The target is methyltransferase type 11 from Confluentibacter flavum.

Target sequence: MIEVFKANITKQKESREILEKLNQTFPKYKINFDLENCDNILRIENPSGEVHNDNVIQLINNVGFFIEPLTNEFPAAEKRIKL

Starting minibinder sequence: MSEEEVRELSPEGRRNVELLREIARRVVEEYRRRGFRVMKKFLDPYSVEAFAPRLEADLTLVLKRSDGKYGILRVSLEIPKNASAEEVVRLILN

Folding the sequences together gives this model.
Amino acid sequence: MIEVFKANITKQKESREILEKLNQTFPKYKINFDLENCDNILRIENPSGEVHNDNVIQLINNVGFFIEPLTNEFPAAEKRIKL
Amino acid sequence: MSEEEVRELSPEGRRNVELLREIARRVVEEYRRRGFRVMKKFLDPYSVEAFAPRLEADLTLVLKRSDGKYGILRVSLEIPKNASAEEVVRLILN
Repeated sequence: MIEVFKANITKQKESREILEKLNQTFPKYKINFDLENCDNILRIENPSGEVHNDNVIQLINNVGFFIEPLTNEFPAAEKRIKL
Repeated sequence: MSEEEVRELSPEGRRNVELLREIARRVVEEYRRRGFRVMKKFLDPYSVEAFAPRLEADLTLVLKRSDGKYGILRVSLEIPKNASAEEVVRLILN
């Protein structure tokens, strides 16, 4: 399962600190702040199960940052391509 | 998939990742051409090994439209190893 979030984390030092805390708390999650250092978008994957959004949000809020799930504001797409 | 993980693949596995990366690149280019800002691109290859019967990957794009609204493209791919990048891209964009 993959979840995408918008955050108020814009500085690289802050994003590394948050990433460390997330990896420590959720060692099964695959967490990415994008390699281009634009860290206002967070992607979290659990390859074997669900992503518990409330727990992620609570952890980040408790350390002083704001985060929310990114909502679709226009119809993009969800596609399953099987050839 | 990290660049370290890619370097550990067989030569065929690396070629398979390159096909998936080409597909992702073309999808990004087309959304940019349509006037979207691509905020983030996430490509996750799951099955790319030389002996895998098919390639499996997820592509996630976070898009921003000119009016500032956000959208998410989520694509789950299961394709032959000899798939045409152009044909897969057309299916994604259709």

Every structure and binding outcome here comes from computation, with no experimental measurement behind it.

## Design 1: Leu77Val

If the binder carried Leu77Val, would its predicted binding get stronger? No, it would stay about the same, so the starting binder remains the parent sequence, the best so far on which each new design is built.

On the binder's third strand, both leucine and the shorter valine rest against target Ile81. Either hydrophobic side chain seems adequate.

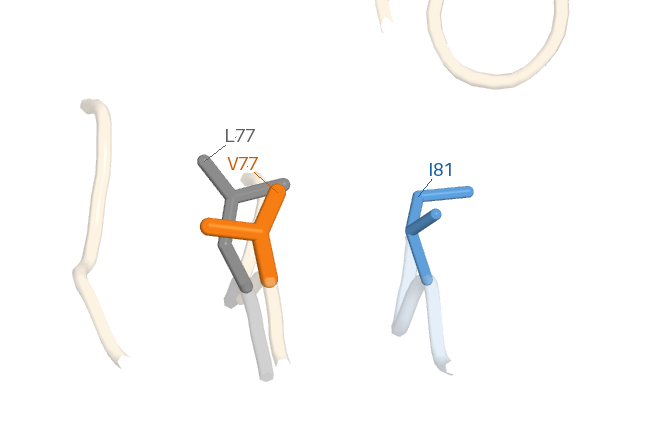
Leu77Val beside target Ile81, with the old side chain gray, the new one orange and the target blue. Dashes in these pictures mark polar contacts in a single prediction; the text counts only contacts that most of the models share.

## Design 2: Glu78Met

Is Glu78Met predicted to be deleterious to binding? No, it is neutral, and it is not kept.

Both residues lie against target Lys82 and join the third strand to target Ile81 and Leu83 through backbone hydrogen bonds. Those bonds need no particular side chain, which may explain why the charge is dispensable.

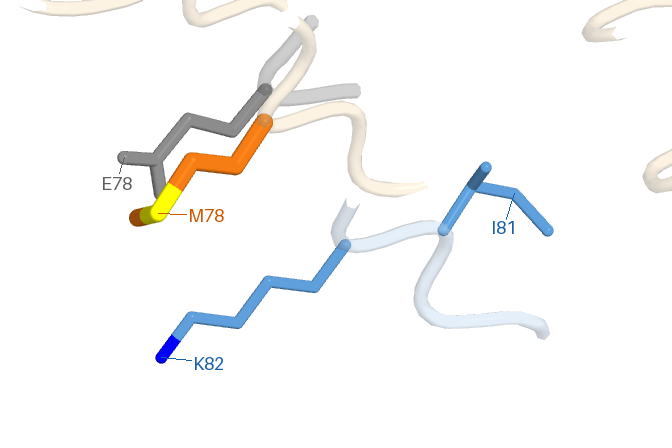
Glu78Met with target Ile81 and Lys82.

## Design 3: Lys41Arg

What is the expected binding outcome of Lys41Arg? Probably unchanged binding, and the parent sequence stands.

This first-strand position stays positive, and neither side chain engages the target consistently. Nearby, binder Arg37 and Met39 pick up target Asn37 while binder Lys40 leaves target Ile41, with no apparent net benefit.

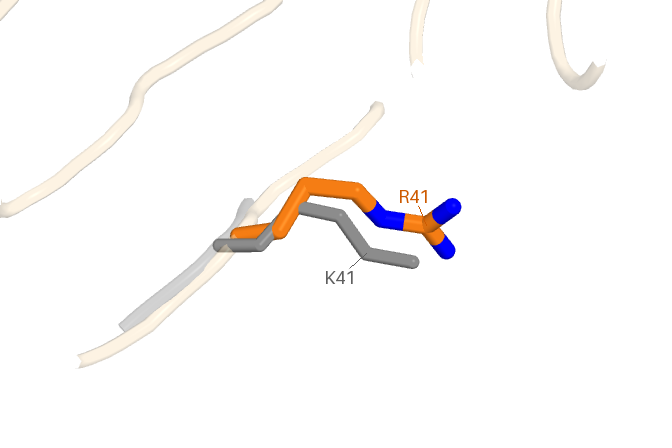
Lys41Arg, with no target residue close enough to draw.

## Design 4: Val28Ala, Met39Ser and Asp44Glu

Is a variant with Val28Ala, Met39Ser and Asp44Glu predicted to bind better or worse than the parent sequence? Far better, and all three mutations carry forward.

Position 28, in the second helix, has no lasting target contact either way. On the first strand, Ser39 grazes target Asp34, Asn37 and Cys38, where methionine has no stable partner. Glu44 gives up aspartate's salt bridge to target Arg43 and remains near the like-charged target Glu45.

Elsewhere, binder Arg37 and Lys64 gain salt bridges to target Asp39, while binder Lys40 loses its bridge to target Asp34. Better charge pairing around Asp39 may help, but this design cannot assign credit to one mutation.

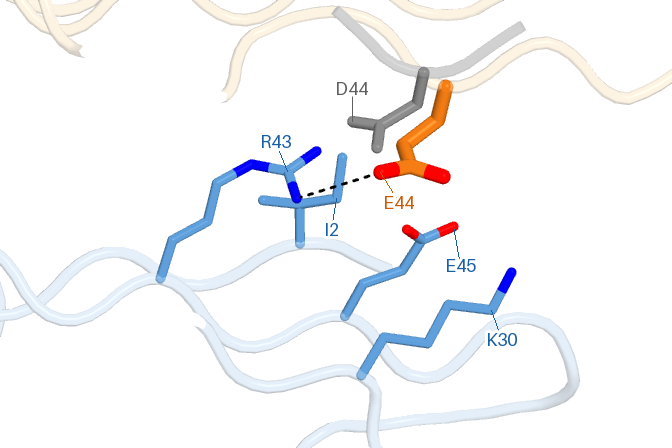
Asp44Glu with target Ile2, Lys30, Arg43 and Glu45.

## Design 5: Tyr46His

Does Tyr46His make this a better binder in the predictions? No, it is about the same, so tyrosine stays.

Tyr46, on the first strand, hydrogen-bonds to target Glu45 in the starting binder but has no persistent contact in the parent sequence. Histidine finds none either, so there is probably little to lose.

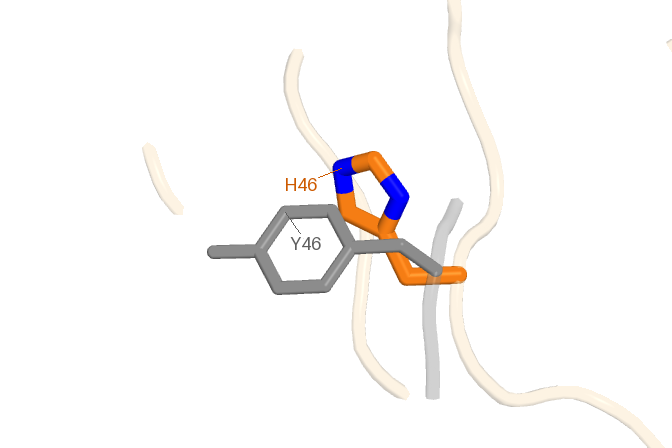
Tyr46His, with no target residue near enough to show.

## Design 6: Arg37Glu

If the binder carried Arg37Glu, would its modelled binding get stronger? No, it would weaken instead, and arginine is retained.

From the first strand, Arg37 forms a salt bridge with target Asp39 and hydrogen-bonds to the backbone of target Glu36 and Asn37. Glutamate loses these contacts, and binder Lys64 also loses its bridge to Asp39. This acidic target loop appears to favor a positive hydrogen-bond donor.

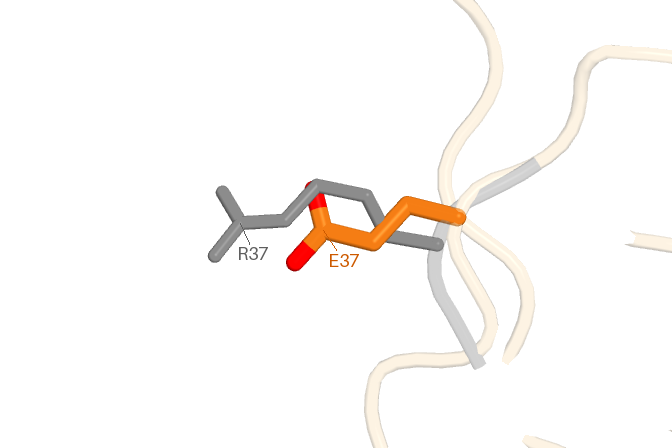
Arg37Glu, with the old binder laid onto the new pose and no target residue close enough to draw.

## Design 7: Lys40Gly

Is Lys40Gly expected to be deleterious to binding? No, it is advantageous, and it joins the parent sequence.

Lys40 leans on target Asp34 and makes a backbone hydrogen bond with it, whereas glycine only brushes target Asp34, Asn37 and Ile41. However, neighboring binder Ser39 now hydrogen-bonds to target Asp39 and settles against it and Ile41. Removing the long side chain may let the first strand seat more closely.

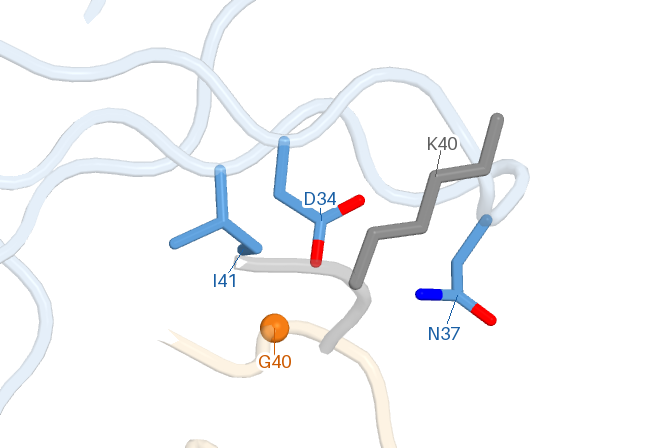
Lys40Gly with target Asp34, Asn37 and Ile41, the old binder laid onto the new pose.

## Design 8: Ile92Val

What is the expected binding outcome of Ile92Val? Probably unchanged binding, so isoleucine stays.

In the third helix, both residues touch target Ile81 and make a backbone hydrogen bond to target Lys79. Isoleucine's extra carbon seems unnecessary for either contact.

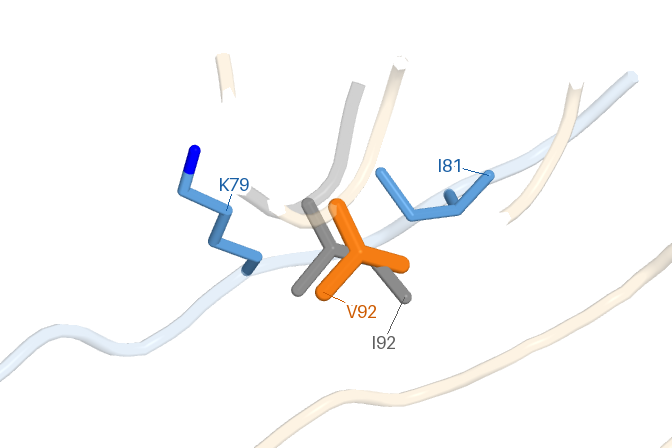
Ile92Val with target Lys79 and Ile81.

## Design 9: Ser39Leu

Should someone ordering the Ser39Leu variant expect better or worse binding than from the parent sequence? Far worse; predicted binding drops sharply, and serine stays.

Leucine still meets target Asp39 and Ile41 and adds a backbone hydrogen bond to target Asn37, but serine's hydrogen bond to Asp39 disappears. A small polar side chain probably suits this acidic loop better than a bulky hydrocarbon.

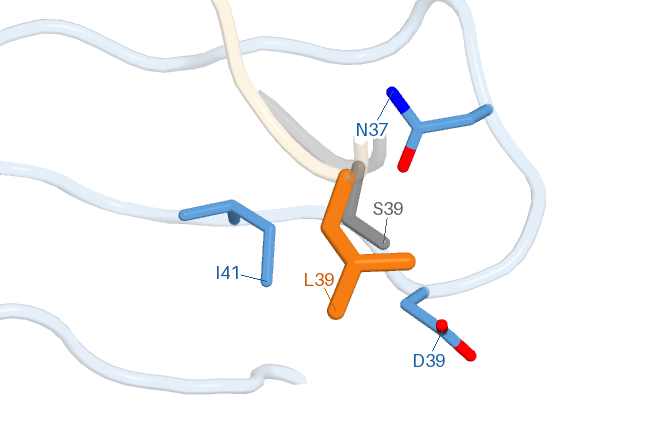
Ser39Leu with target Asn37, Asp39 and Ile41.

## Design 10: Arg54Glu

Does Arg54Glu improve computed binding? No, it makes little difference and is not adopted.

Arg54, in a binder loop, hydrogen-bonds to the backbone of the target's terminal Leu83. Glutamate loses that link, while binder Val62 gains contact with target Val4. The bond may be worth little, or its loss may be offset.

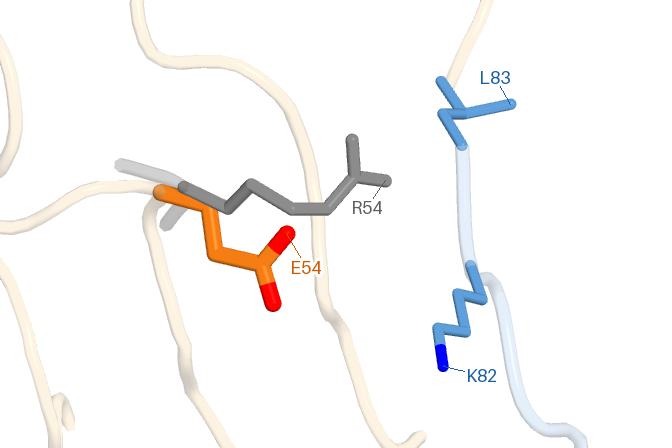
Arg54Glu with target Lys82 and Leu83.

## Design 11: Arg74Tyr

If the binder carried Arg74Tyr, would its predicted binding get stronger? Yes, it would, and the mutation carries forward.

Tyrosine preserves the third strand's backbone pairing with target Ala77 and Lys79 and adds contact with target Ile2 and Glu78. Binder Val75 also comes against target Lys79, and binder Thr60 against target Arg43. The broad ring plausibly covers the surface beside the paired strands better than flexible arginine.

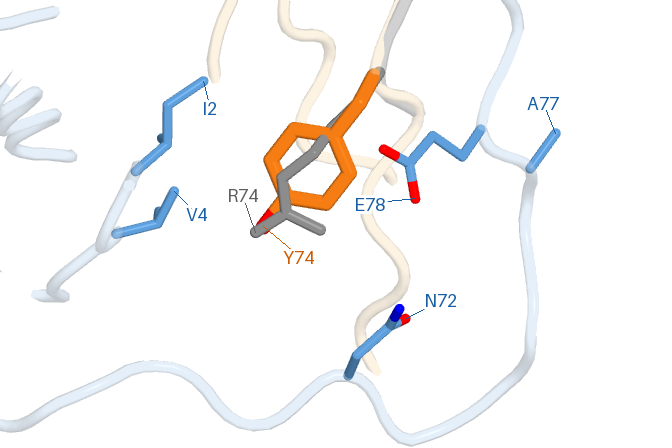
Arg74Tyr with target Ile2, Val4, Asn72, Ala77 and Glu78.

## Design 12: Phe36His, Leu77Lys and Glu78Asp

Is combining Phe36His, Leu77Lys and Glu78Asp predicted to be deleterious to binding? Yes, severely, and none is kept.

In the parent sequence, loop residue Phe36 meets target Phe74, Leu77 meets target Ile81, and Glu78 pairs with the target backbone. The variant cannot be placed reliably on the target, so its contacts are unknown. Making hydrophobic positions polar could be costly, as could aspartate's low preference for strands, but no single mutation can be blamed.

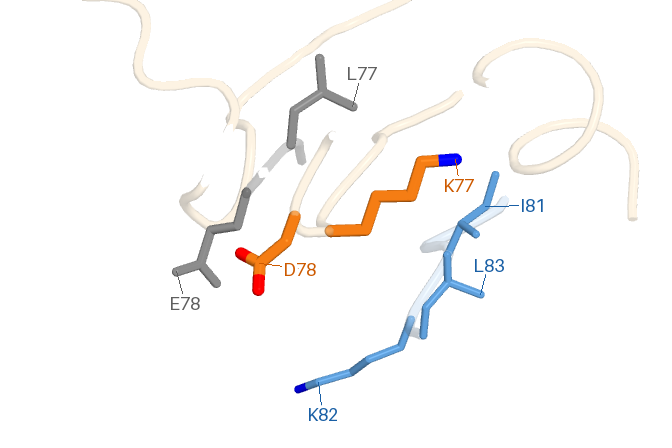
Glu78Asp and Leu77Lys with target Ile81, Lys82 and Leu83.

## Design 13: Glu44Asp

What is the expected binding outcome of Glu44Asp? Probably diminished binding, so glutamate stays.

Glu44 only skims target Asn32 and Arg43. The shorter aspartate gains a salt bridge to target Lys30 but sits near negative target Glu45, and binder Arg37 and Val38 lose hydrogen bonds to target Asn37. These costs may outweigh the bridge. This reversal suggests that Asp44Glu contributes to the gain in design 4, though the surrounding sequence now differs.

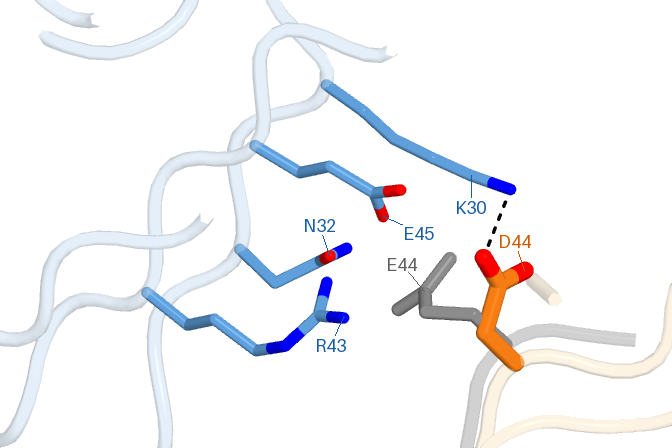
Glu44Asp with target Lys30, Asn32, Arg43 and Glu45.

## Design 14: Phe42Tyr

Is the Phe42Tyr variant expected to bind better or worse than the parent sequence? Far worse, and it is set aside.

On the first strand, Phe42 nestles among target Asn32, Phe33, Asp34, Ile41 and Arg43. Tyrosine hydrogen-bonds to the backbone of Ile41 but loses close packing with it and Phe33, and binder Ser39 also leaves Ile41. The added hydroxyl seems to disturb a snug fit.

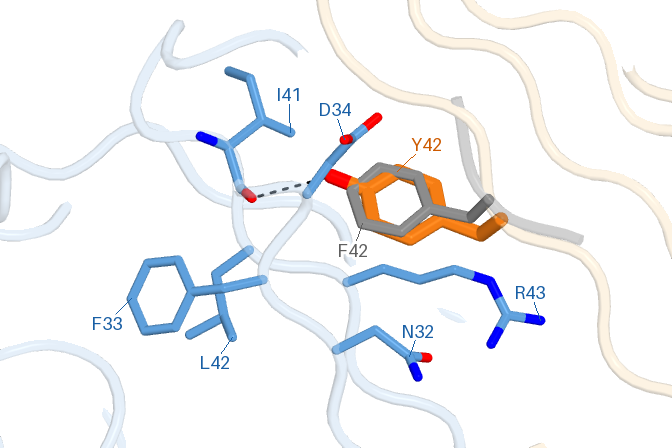
Phe42Tyr with target Asn32, Phe33, Asp34, Ile41, Leu42 and Arg43.

## Design 15: Lys69Asn

Does Lys69Asn make this a better binder in the predictions? No, a worse one, so lysine stays.

Both third-strand residues touch target Glu73, but asparagine lacks a complementary positive charge. That may matter, although lysine forms no salt bridge here. Binder Val38 also loses its hydrogen bond to target Asn37, and binder Val62 its contact with target Ile41.

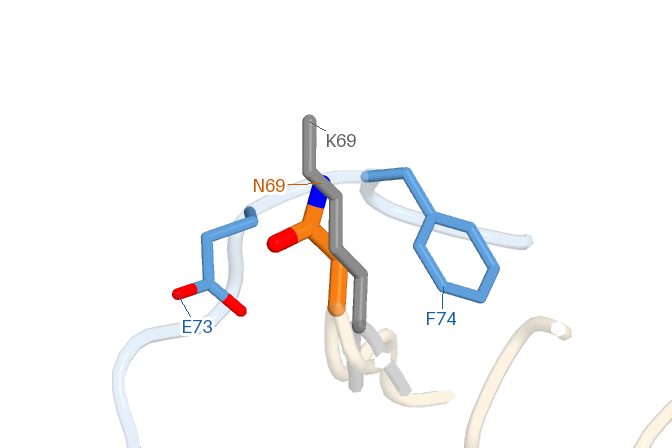
Lys69Asn with target Glu73 and Phe74.

## Design 16: Phe42Met

If the binder carried Phe42Met, would its computed binding get stronger? No, it would weaken greatly, and phenylalanine is retained.

Methionine reaches the same target residues except Phe33, while binder Arg37 loses its salt bridge to target Asp39 and its hydrogen bond to target Asn37. Together with the tyrosine result, this suggests the site needs a ring that is both flat and nonpolar.

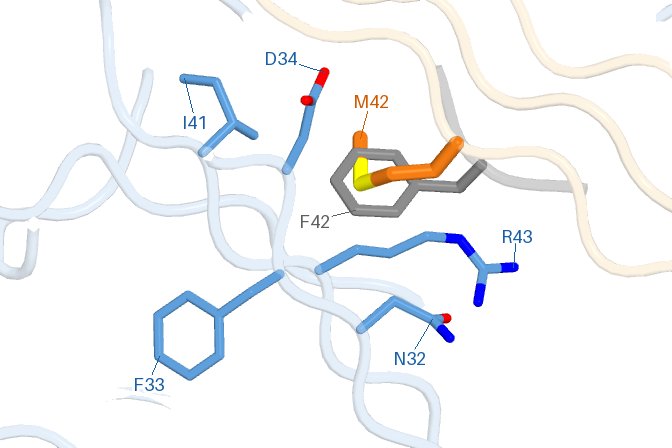
Phe42Met with target Asn32, Phe33, Asp34, Ile41 and Arg43.

## Design 17: Val75Gln

Is Val75Gln predicted to be deleterious to binding? Yes, it is, and valine stays.

Both residues lie against target Lys79, so the local contact does not explain the drop. Valine's branched, hydrophobic side chain favors strands and may better hold the third strand in shape.

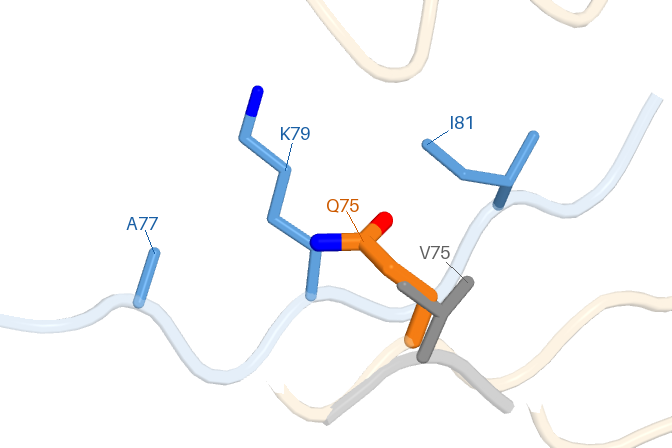
Val75Gln with target Ala77, Lys79 and Ile81.

## Design 18: Glu44Phe

What is the expected binding outcome of Glu44Phe? Probably diminished binding, and the parent sequence stands.

Phenylalanine presses against target Lys30, Asn32 and Arg43, making fuller contact than glutamate, while binder Val38 loses its hydrogen bond to target Asn37. A hydrophobic ring may suit this polar patch poorly. Since aspartate also fares worse, both length and charge may matter.

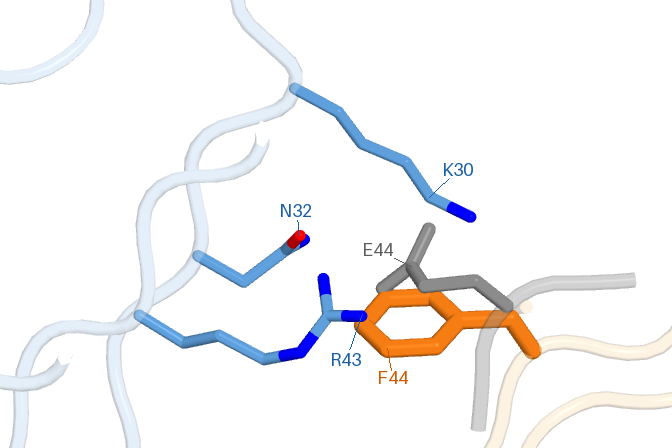
Glu44Phe with target Lys30, Asn32 and Arg43.

## The best design and what this target favors

Design 11 is the overall best, carrying Val28Ala, Met39Ser, Lys40Gly, Asp44Glu and Arg74Tyr. It is predicted to bind far better than the starting binder, with a confidently modelled interface.

Final sequence: MSEEEVRELSPEGRRNVELLREIARRVAEEYRRRGFRVSGKFLEPYSVEAFAPRLEADLTLVLKRSDGKYGILYVSLEIPKNASAEEVVRLILN

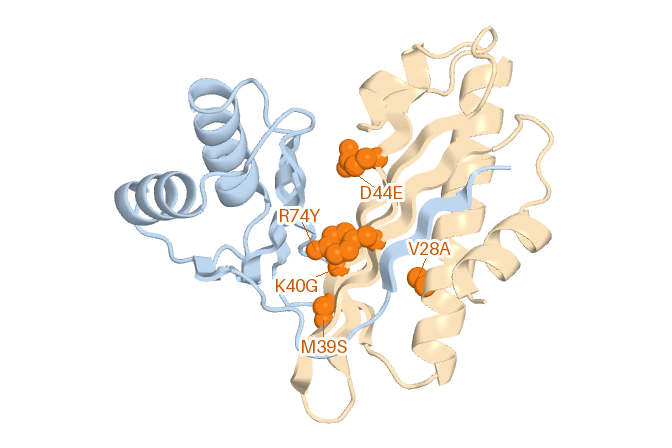
The whole final complex, with the target pale blue, the binder pale orange and side chains that differ from the start as orange spheres.

The predictions favor a binder whose third strand pairs, through the backbone of residues 70, 74, 76 and 78, with the target stretch from Glu73 to Leu83. Along that strand they prefer lysine at 69, tyrosine at 74 and valine at 75, and accept leucine or valine at 77 and glutamate or methionine at 78.

On the binder's first strand, they favor positive Arg37 and small, polar Ser39 facing target Asp39, glycine at 40, phenylalanine at 42 and glutamate at 44.

The largest predicted losses from single mutations come from replacing binder Phe42 or putting leucine at 39. The predictions also discourage a negative charge at 37, aspartate or phenylalanine at 44, amide side chains at 69 or 75, and Phe36His, Leu77Lys and Glu78Asp together. A new hydrogen bond or salt bridge appears to be a poor trade when it disturbs the surrounding fit.